An antibody Fv against a bacterial GcrA-like protein

How does an antibody grip a surface built largely from loops, where aromatic rings and prolines lie beside charged side chains and exposed backbone? That was the problem posed by this site on the bacterial global cell cycle regulator GcrA-like protein. All structures and binding effects described here were computed, and none was measured.

Target sequence: MKWTDRAVETLRMLWLEGVPARKIGQRLGGISRNAVIGKAHRLGLSKQNDPSKSEPSPKFVGTADLTDRMCRWPFGHPGEPEFRFCGKQRIAGRPYCAEHCALAYRGRSEEAA

Starting design: VH: QVQLVQSGAEVKKPGASVKVSCKAFGYTFTDSYIHWVRQAPGQGLEWVGWINPKSGRTRYAQKFQGRVTMTRDTSISTAYMELSRLRSDDTAVYYCARENRPYNLYGLDYWGQGTMVTVSS VL: DIQMTQSPSSVSASVGDRVTIACQASQSVTVLLNWYQQRPGKAPQLLIYKFFILQSGVPSRFSGSGSGTDFTLTINSLQPEDFATYYCQQYWGYPATFGGGTKLEIK

Predicted complex (target, then binder):
Amino acid sequence: MKWTDRAVETLRMLWLEGVPARKIGQRLGGISRNAVIGKAHRLGLSKQNDPSKSEPSPKFVGTADLTDRMCRWPFGHPGEPEFRFCGKQRIAGRPYCAEHCALAYRGRSEEAA
Amino acid sequence: QVQLVQSGAEVKKPGASVKVSCKAFGYTFTDSYIHWVRQAPGQGLEWVGWINPKSGRTRYAQKFQGRVTMTRDTSISTAYMELSRLRSDDTAVYYCARENRPYNLYGLDYWGQGTMVTVSS
Amino acid sequence: DIQMTQSPSSVSASVGDRVTIACQASQSVTVLLNWYQQRPGKAPQLLIYKFFILQSGVPSRFSGSGSGTDFTLTINSLQPEDFATYYCQQYWGYPATFGGGTKLEIK
């Protein structure tokens, strides 16, 4: 499959929301799990090179474990058992980590266009 | 493109029931929640509840618990809200609105055109 | 229920002005705070979700800010199409309450 700009943005959003690669592939029209993982690596979504850098994936912390220094990007649905937060270190002065801030400032959502 | 199309206006007497439909277009109906929000004439927005079309699970505002029922028919991508034992203060425009779950918005990104429900004796 | 107190209830402004609209929650709603615009006779439209994130197609003159319980919608350089009613909404607790609205009128 060719990676259109829309498909790349869909992958980025779902990856950062913690959606499993297999399910991302299903939503992208049947792309294999491995193709999704490979593209995420090429986009830099899975970086784990330097302990001083942001973690490449969310920690998935519950509400009770959330501290004021943690990224508050939510996952799941409020009032459900799987509701949790990213939990990575947030950027000073912002509620999100670097990855979720980057997603937020793009201002994008999945569009029918 | 994403669109929610609601059923037409209804005039009801106190004590009756009303069922409003909301047909979804342009996205996978079971991937996103449908919320119902009402607005009395000249007033603000009031959240009624949501339905998860995949599972059929619902959550209602307490003030409507026991009077509202939200359902869906996934074969025709349609959500329904039924409000029973109508009172004059139920007169409002009733909106359906999508919560886009795949992008984890937690906001209502597309709204139906609204359905006016008038309750008068 | 989490109460959302919105102020002012109305504001008059001119094209080109900068306007701020405040929304206060009765308890912390973390980041689950949304803003909507409603033009007369129309359904609401999502402007901002999760505190700061602009919905697709929303002009950059709109921005959200705040923390915990105190939130602000800012509109820089008002345009004629911005005269509408604005609502905040929390989605941290149920019911997912809206603020009472702020009507932005042309001066």

Numbering is sequential along each chain. Binder residues carry the prefix VH or VL, and the rest belong to the target. Each variant was built on the incumbent, the best design so far, and compared with it.

1. VH E99F + VL Y91I + VL W92L changed both CDR3 loops. VH Glu99 and VL Tyr91 had hydrogen-bonded to His77, while VL Trp92 lay against Thr63, Phe83 and Phe85. Predicted affinity rose sharply, and this variant became the incumbent. In a shifted pose, VH Phe99 covered His77 and Pro78, VL Ile91 grazed Pro78, and VL Leu92 kept Thr63 and Phe83. Nonpolar packing may have suited this loop, but no single swap could be credited.

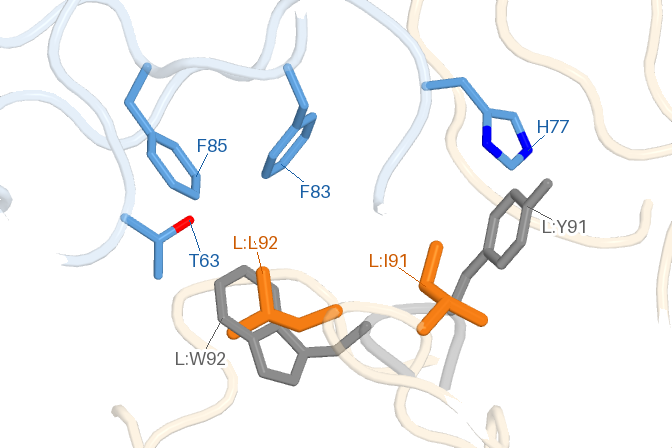
VL W92L + VL Y91I near Thr63, His77, Phe83 and Phe85, with old side chains gray, new ones orange and target residues blue. Each close-up shows one of several predicted models, with close polar atoms joined by dashes; the discussion ignores those that don't recur across predictions.

2. Next came VH R101G + VH Y106F + VL L32V. In CDR-H3, VH Arg101 had touched Gly76 and His77, and VH Tyr106 had lain along Pro74, Gly76 and Pro78, hydrogen-bonding to the Gly76 backbone. VL Leu32 in CDR-L1 had met Phe83. The variant ranked worse. The pose moved, VH Gly101 made no lasting contact, VH Phe106 lacked the hydrogen bond, and VL Val32 only brushed Arg72 and Phe85. Any of these losses could have mattered.

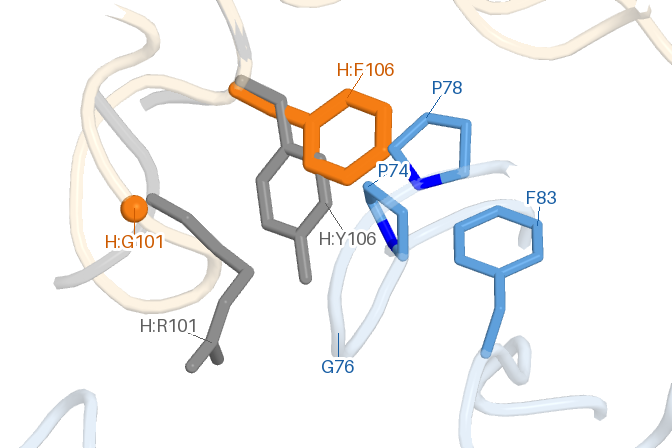
VH Y106F + VH R101G near Pro74, Gly76, Pro78 and Phe83, with the old binder laid onto the new pose.

3. VH W50L + VL L32F + VL Y94L replaced a CDR-H2 tryptophan on His77, the leucine on Phe83, and a CDR-L3 tyrosine hydrogen-bonded to His77 and the Pro78 backbone. The predicted effect was strongly negative. VH Leu50 scarcely reached His77, VL Phe32 met Pro74 and Phe85, and VL Leu94 touched only Gly79. Taking an aromatic face away from His77 was one plausible cost.

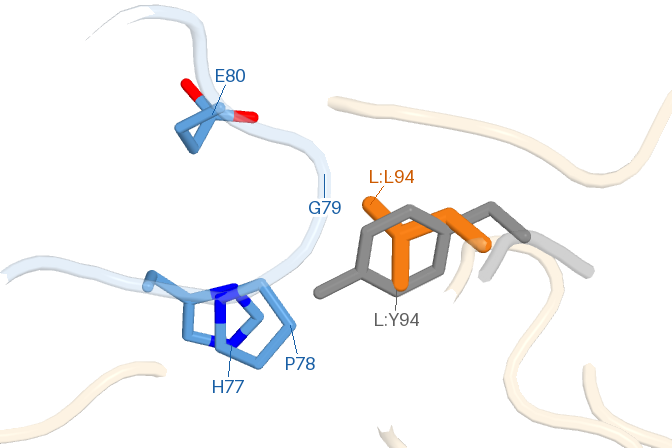
VL Y94L near His77, Pro78, Gly79 and Glu80, with the old binder overlaid.

4. VH R101P exchanged the arginine resting on Gly76 and His77. Predicted affinity hardly moved, and the incumbent stayed. Proline touched the same two residues despite a shift in pose, suggesting that a positive charge was dispensable here.

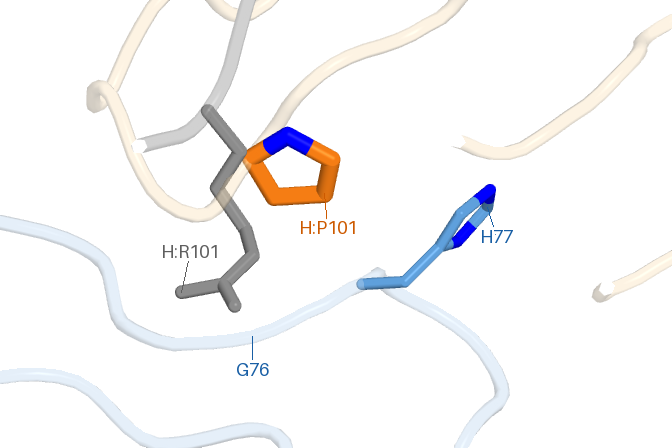
VH R101P beside Gly76 and His77.

5. VL Y94L, by itself, removed the tyrosine bonded to His77 and the Pro78 backbone. It ranked about level with the incumbent and was not kept. Leucine retained only Gly79, but VH His35 now bonded to His77 and VH Trp50 to the Pro78 backbone, perhaps compensating. The drop in variant 3 therefore probably involved its other swaps.

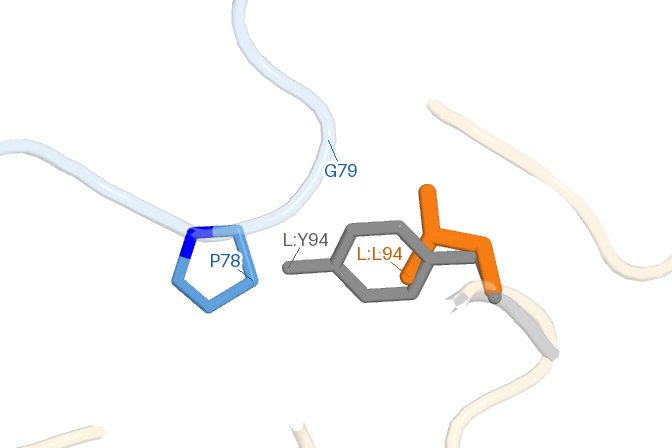
VL Y94L beside Pro78 and Gly79, with the old binder overlaid.

6. VH Y106F took just the hydroxyl from the tyrosine bonded to the Gly76 backbone. This was predicted to destabilize the complex. In a shifted pose, the ring added Phe75 and Phe83 to its neighbors but lost the hydrogen bond. Broader packing apparently could not replace that polar link.

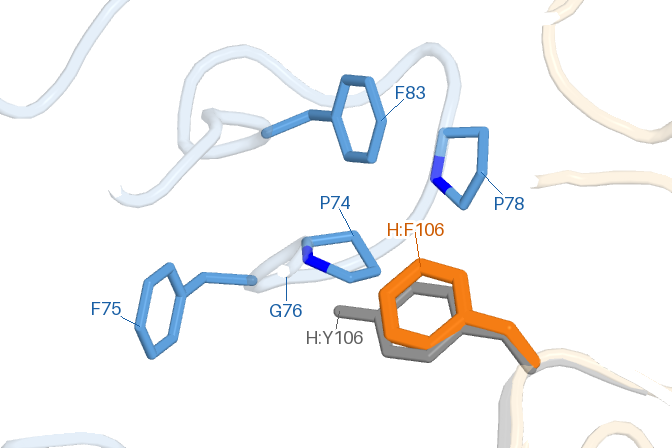
VH Y106F among Pro74, Phe75, Gly76, Pro78 and Phe83, with the old binder overlaid.

7. VH Y33F + VH Y106R + VL T30I altered the same tyrosine and both CDR1 loops. VH Tyr33 had touched His77 and hydrogen-bonded to Glu80, while VL Thr30 lay against Leu66 and Phe85. Predicted affinity fell. The pose changed, VH Phe33 lost its bond, VL Ile30 added Arg72, and VH Arg106 merely grazed Ala112. Leaving the Gly76 loop was a likely cost, consistent with variant 6.

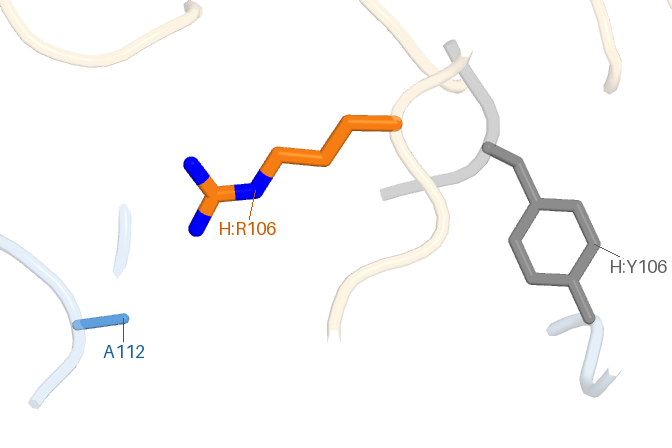
VH Y106R near Ala112, with the old binder overlaid.

8. VH Y33H + VL T30N + VL I53V replaced the tyrosine on His77 and Glu80, the threonine on Leu66 and Phe85, and a CDR-L2 isoleucine just reaching Ala104. The result was inferior by the score. In an altered pose, VH His33 still bonded to Glu80, VL Asn30 traded Leu66 for a bond to Arg72, and VL Val53 still brushed Ala104. These contacts offered no clear explanation.

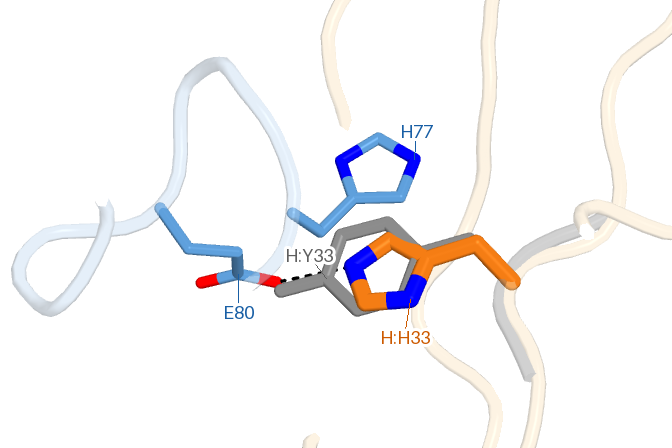
VH Y33H beside His77 and Glu80, with the old binder overlaid.

9. VH R57A trimmed the CDR-H2 arginine that formed a salt bridge with Glu80. The predicted effect was roughly neutral, so the incumbent stood. Alanine had no stable contact with the target. The bridge had perhaps earned little, as often happens when water competes for both charges.

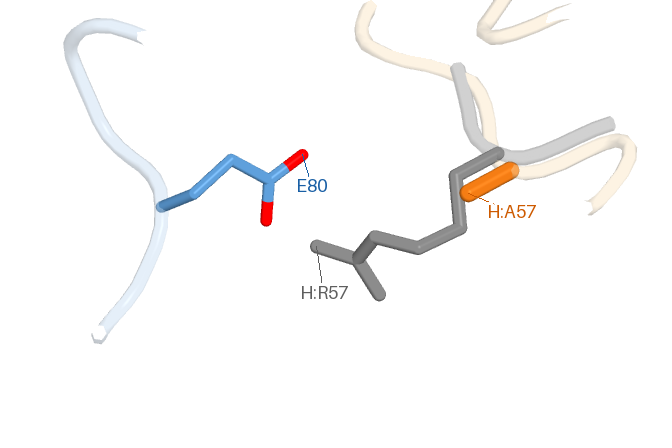
VH R57A beside Glu80.

10. VL Y94T returned to the tyrosine that bonded to His77 and Pro78 and touched Gly79. This variant ranked better and became the incumbent. Threonine only skimmed Gly79, while VH His35 bonded to His77, VH Trp50 reached Gly79, and VH Tyr106 bonded to the Phe75 backbone. A smaller residue may have let the loop settle more comfortably than tyrosine or leucine did, although those new contacts had also appeared in variants that brought no gain.

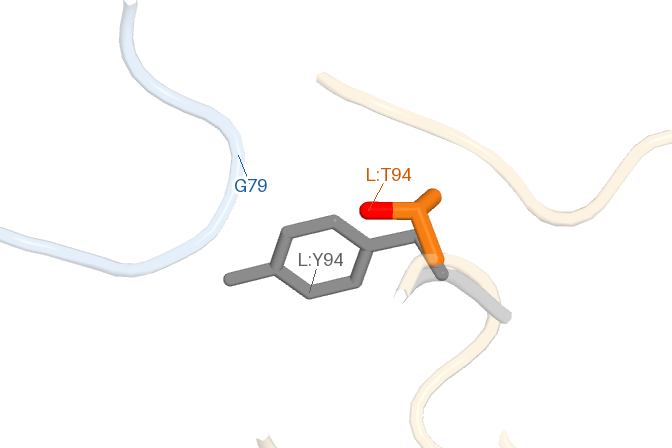
VL Y94T beside Gly79, with the old binder overlaid.

11. VL F52D put an acid in CDR-L2, where phenylalanine had leaned on Tyr105. The swap was predicted to stabilize the complex and was carried forward. VL Asp52 kept that contact and added a hydrogen bond to Tyr105, while its backbone bonded to Arg108. A hydrogen-bond acceptor probably suited this polar patch better than a bare ring.

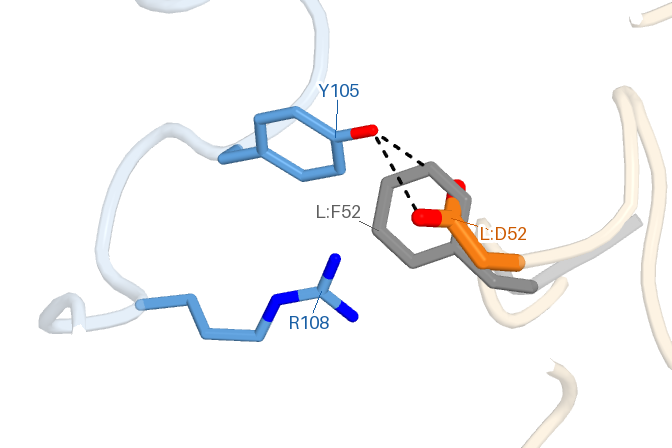
VL F52D beside Tyr105 and Arg108.

12. VL L32S + VL D52T + VL I53R changed the leucine on Phe83, the new aspartate at Tyr105 and Arg108, and the isoleucine now resting on Ala104. Predicted affinity fell steeply. The pose shifted, VL Ser32 lost contact, and VL Thr52 only brushed its partners, although VL Arg53 bonded to the backbone of Leu103 and Ala104. Those new bonds apparently failed to offset the losses.

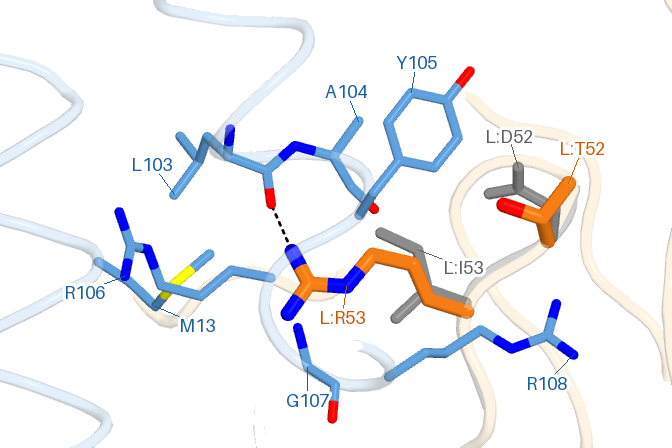
VL I53R + VL D52T near Leu103, Ala104, Tyr105 and Arg108, with the old binder overlaid.

13. VH R57K + VL K50A + VL F51W replaced the arginine paired with Glu80 and two CDR-L2 residues, a lysine on Trp73 and a phenylalanine on Pro95. The predicted effect was negative. VH Lys57 kept the salt bridge and VL Trp51 kept Pro95, but VL Ala50 no longer reached Trp73, and VL Asp52 lost its hold on Tyr105. A loosened CDR-L2 seemed the likeliest cause.

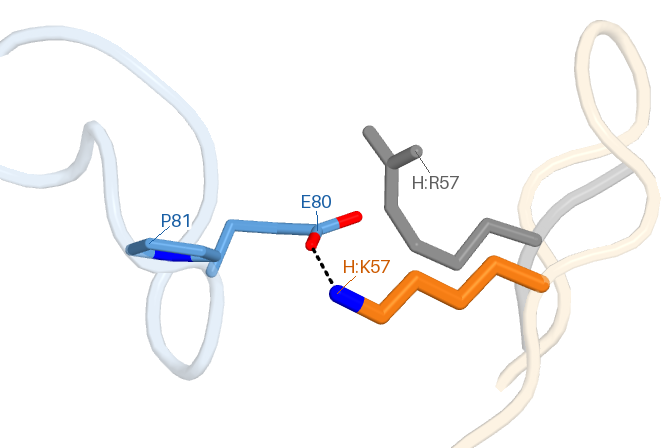
VH R57K beside Glu80 and Pro81.

14. In VH Y103N + VH N104Y + VL D52I, the outgoing CDR-H3 tyrosine had touched Arg12, the asparagine had met Trp73 and bonded to the Pro74 backbone, and the aspartate had held Tyr105 and Arg108. The variant ranked far worse. VH Asn103 and VH Tyr104 turned to Met13, the latter also to Glu17, while VL Ile52 made only glancing contacts. Losing hydrogen bonds in two regions may have been responsible.

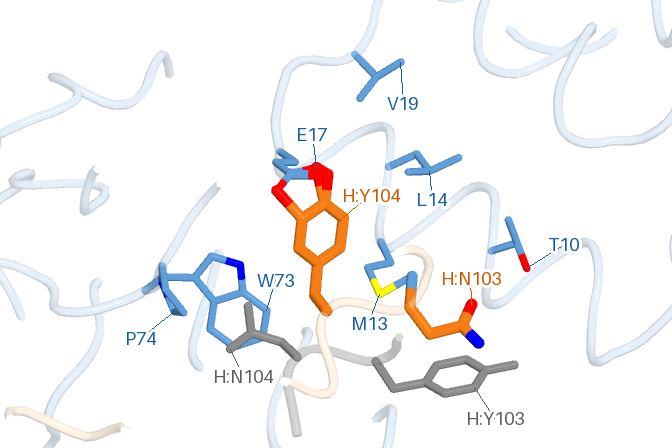
VH N104Y + VH Y103N near Met13, Glu17, Trp73 and Pro74.

15. VL L92I moved the branch point of the CDR-L3 leucine on Thr63 and Phe83. Predicted affinity was essentially unchanged, and the incumbent remained. Isoleucine kept Phe83 and exchanged Thr63 for Phe85, apparently an even trade.

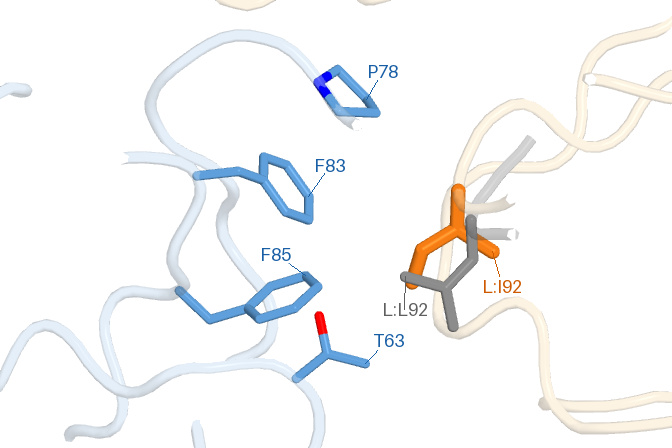
VL L92I among Thr63, Pro78, Phe83 and Phe85.

The best design overall was variant 11, carrying VH E99F + VL F52D + VL Y91I + VL W92L + VL Y94T. It ranked far better than the start, and its interface was predicted with confidence.

Final design: VH: QVQLVQSGAEVKKPGASVKVSCKAFGYTFTDSYIHWVRQAPGQGLEWVGWINPKSGRTRYAQKFQGRVTMTRDTSISTAYMELSRLRSDDTAVYYCARFNRPYNLYGLDYWGQGTMVTVSS VL: DIQMTQSPSSVSASVGDRVTIACQASQSVTVLLNWYQQRPGKAPQLLIYKFDILQSGVPSRFSGSGSGTDFTLTINSLQPEDFATYYCQQILGTPATFGGGTKLEIK

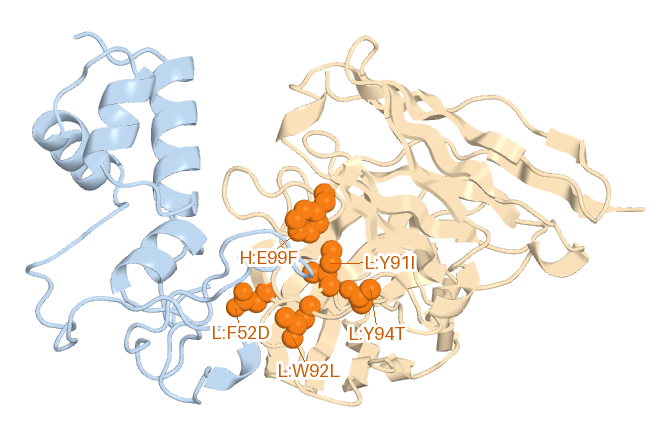
The final complex, with the target pale blue, the binder pale orange and side chains that differ from the start as orange spheres.

So what did this target want? Along the loop from Trp73 to Glu80, the predictions favored aromatic packing secured by hydrogen bonds. VH Tyr33, VH Trp50 and VH Phe99 surrounded His77, while VH Asn104 and VH Tyr106 bonded to the backbone. On the flanks, the preferred design set VL Leu32 and an aliphatic VL residue 92 against Phe83, and VL Lys50 against Trp73.

Single swaps gave the clearest evidence, with the predictions favoring tyrosine at VH 106, a small threonine at VL 94 and aspartate at VL 52, while the arginines at VH 57 and VH 101 were replaceable. The predictions argued against removing the VH Tyr106 hydroxyl. Less certainly, because those swaps came in groups, they also argued against shrinking VH Trp50, VL Leu32 or VL Lys50, or giving up the hydrogen bonds of VH Asn104 and VL Asp52.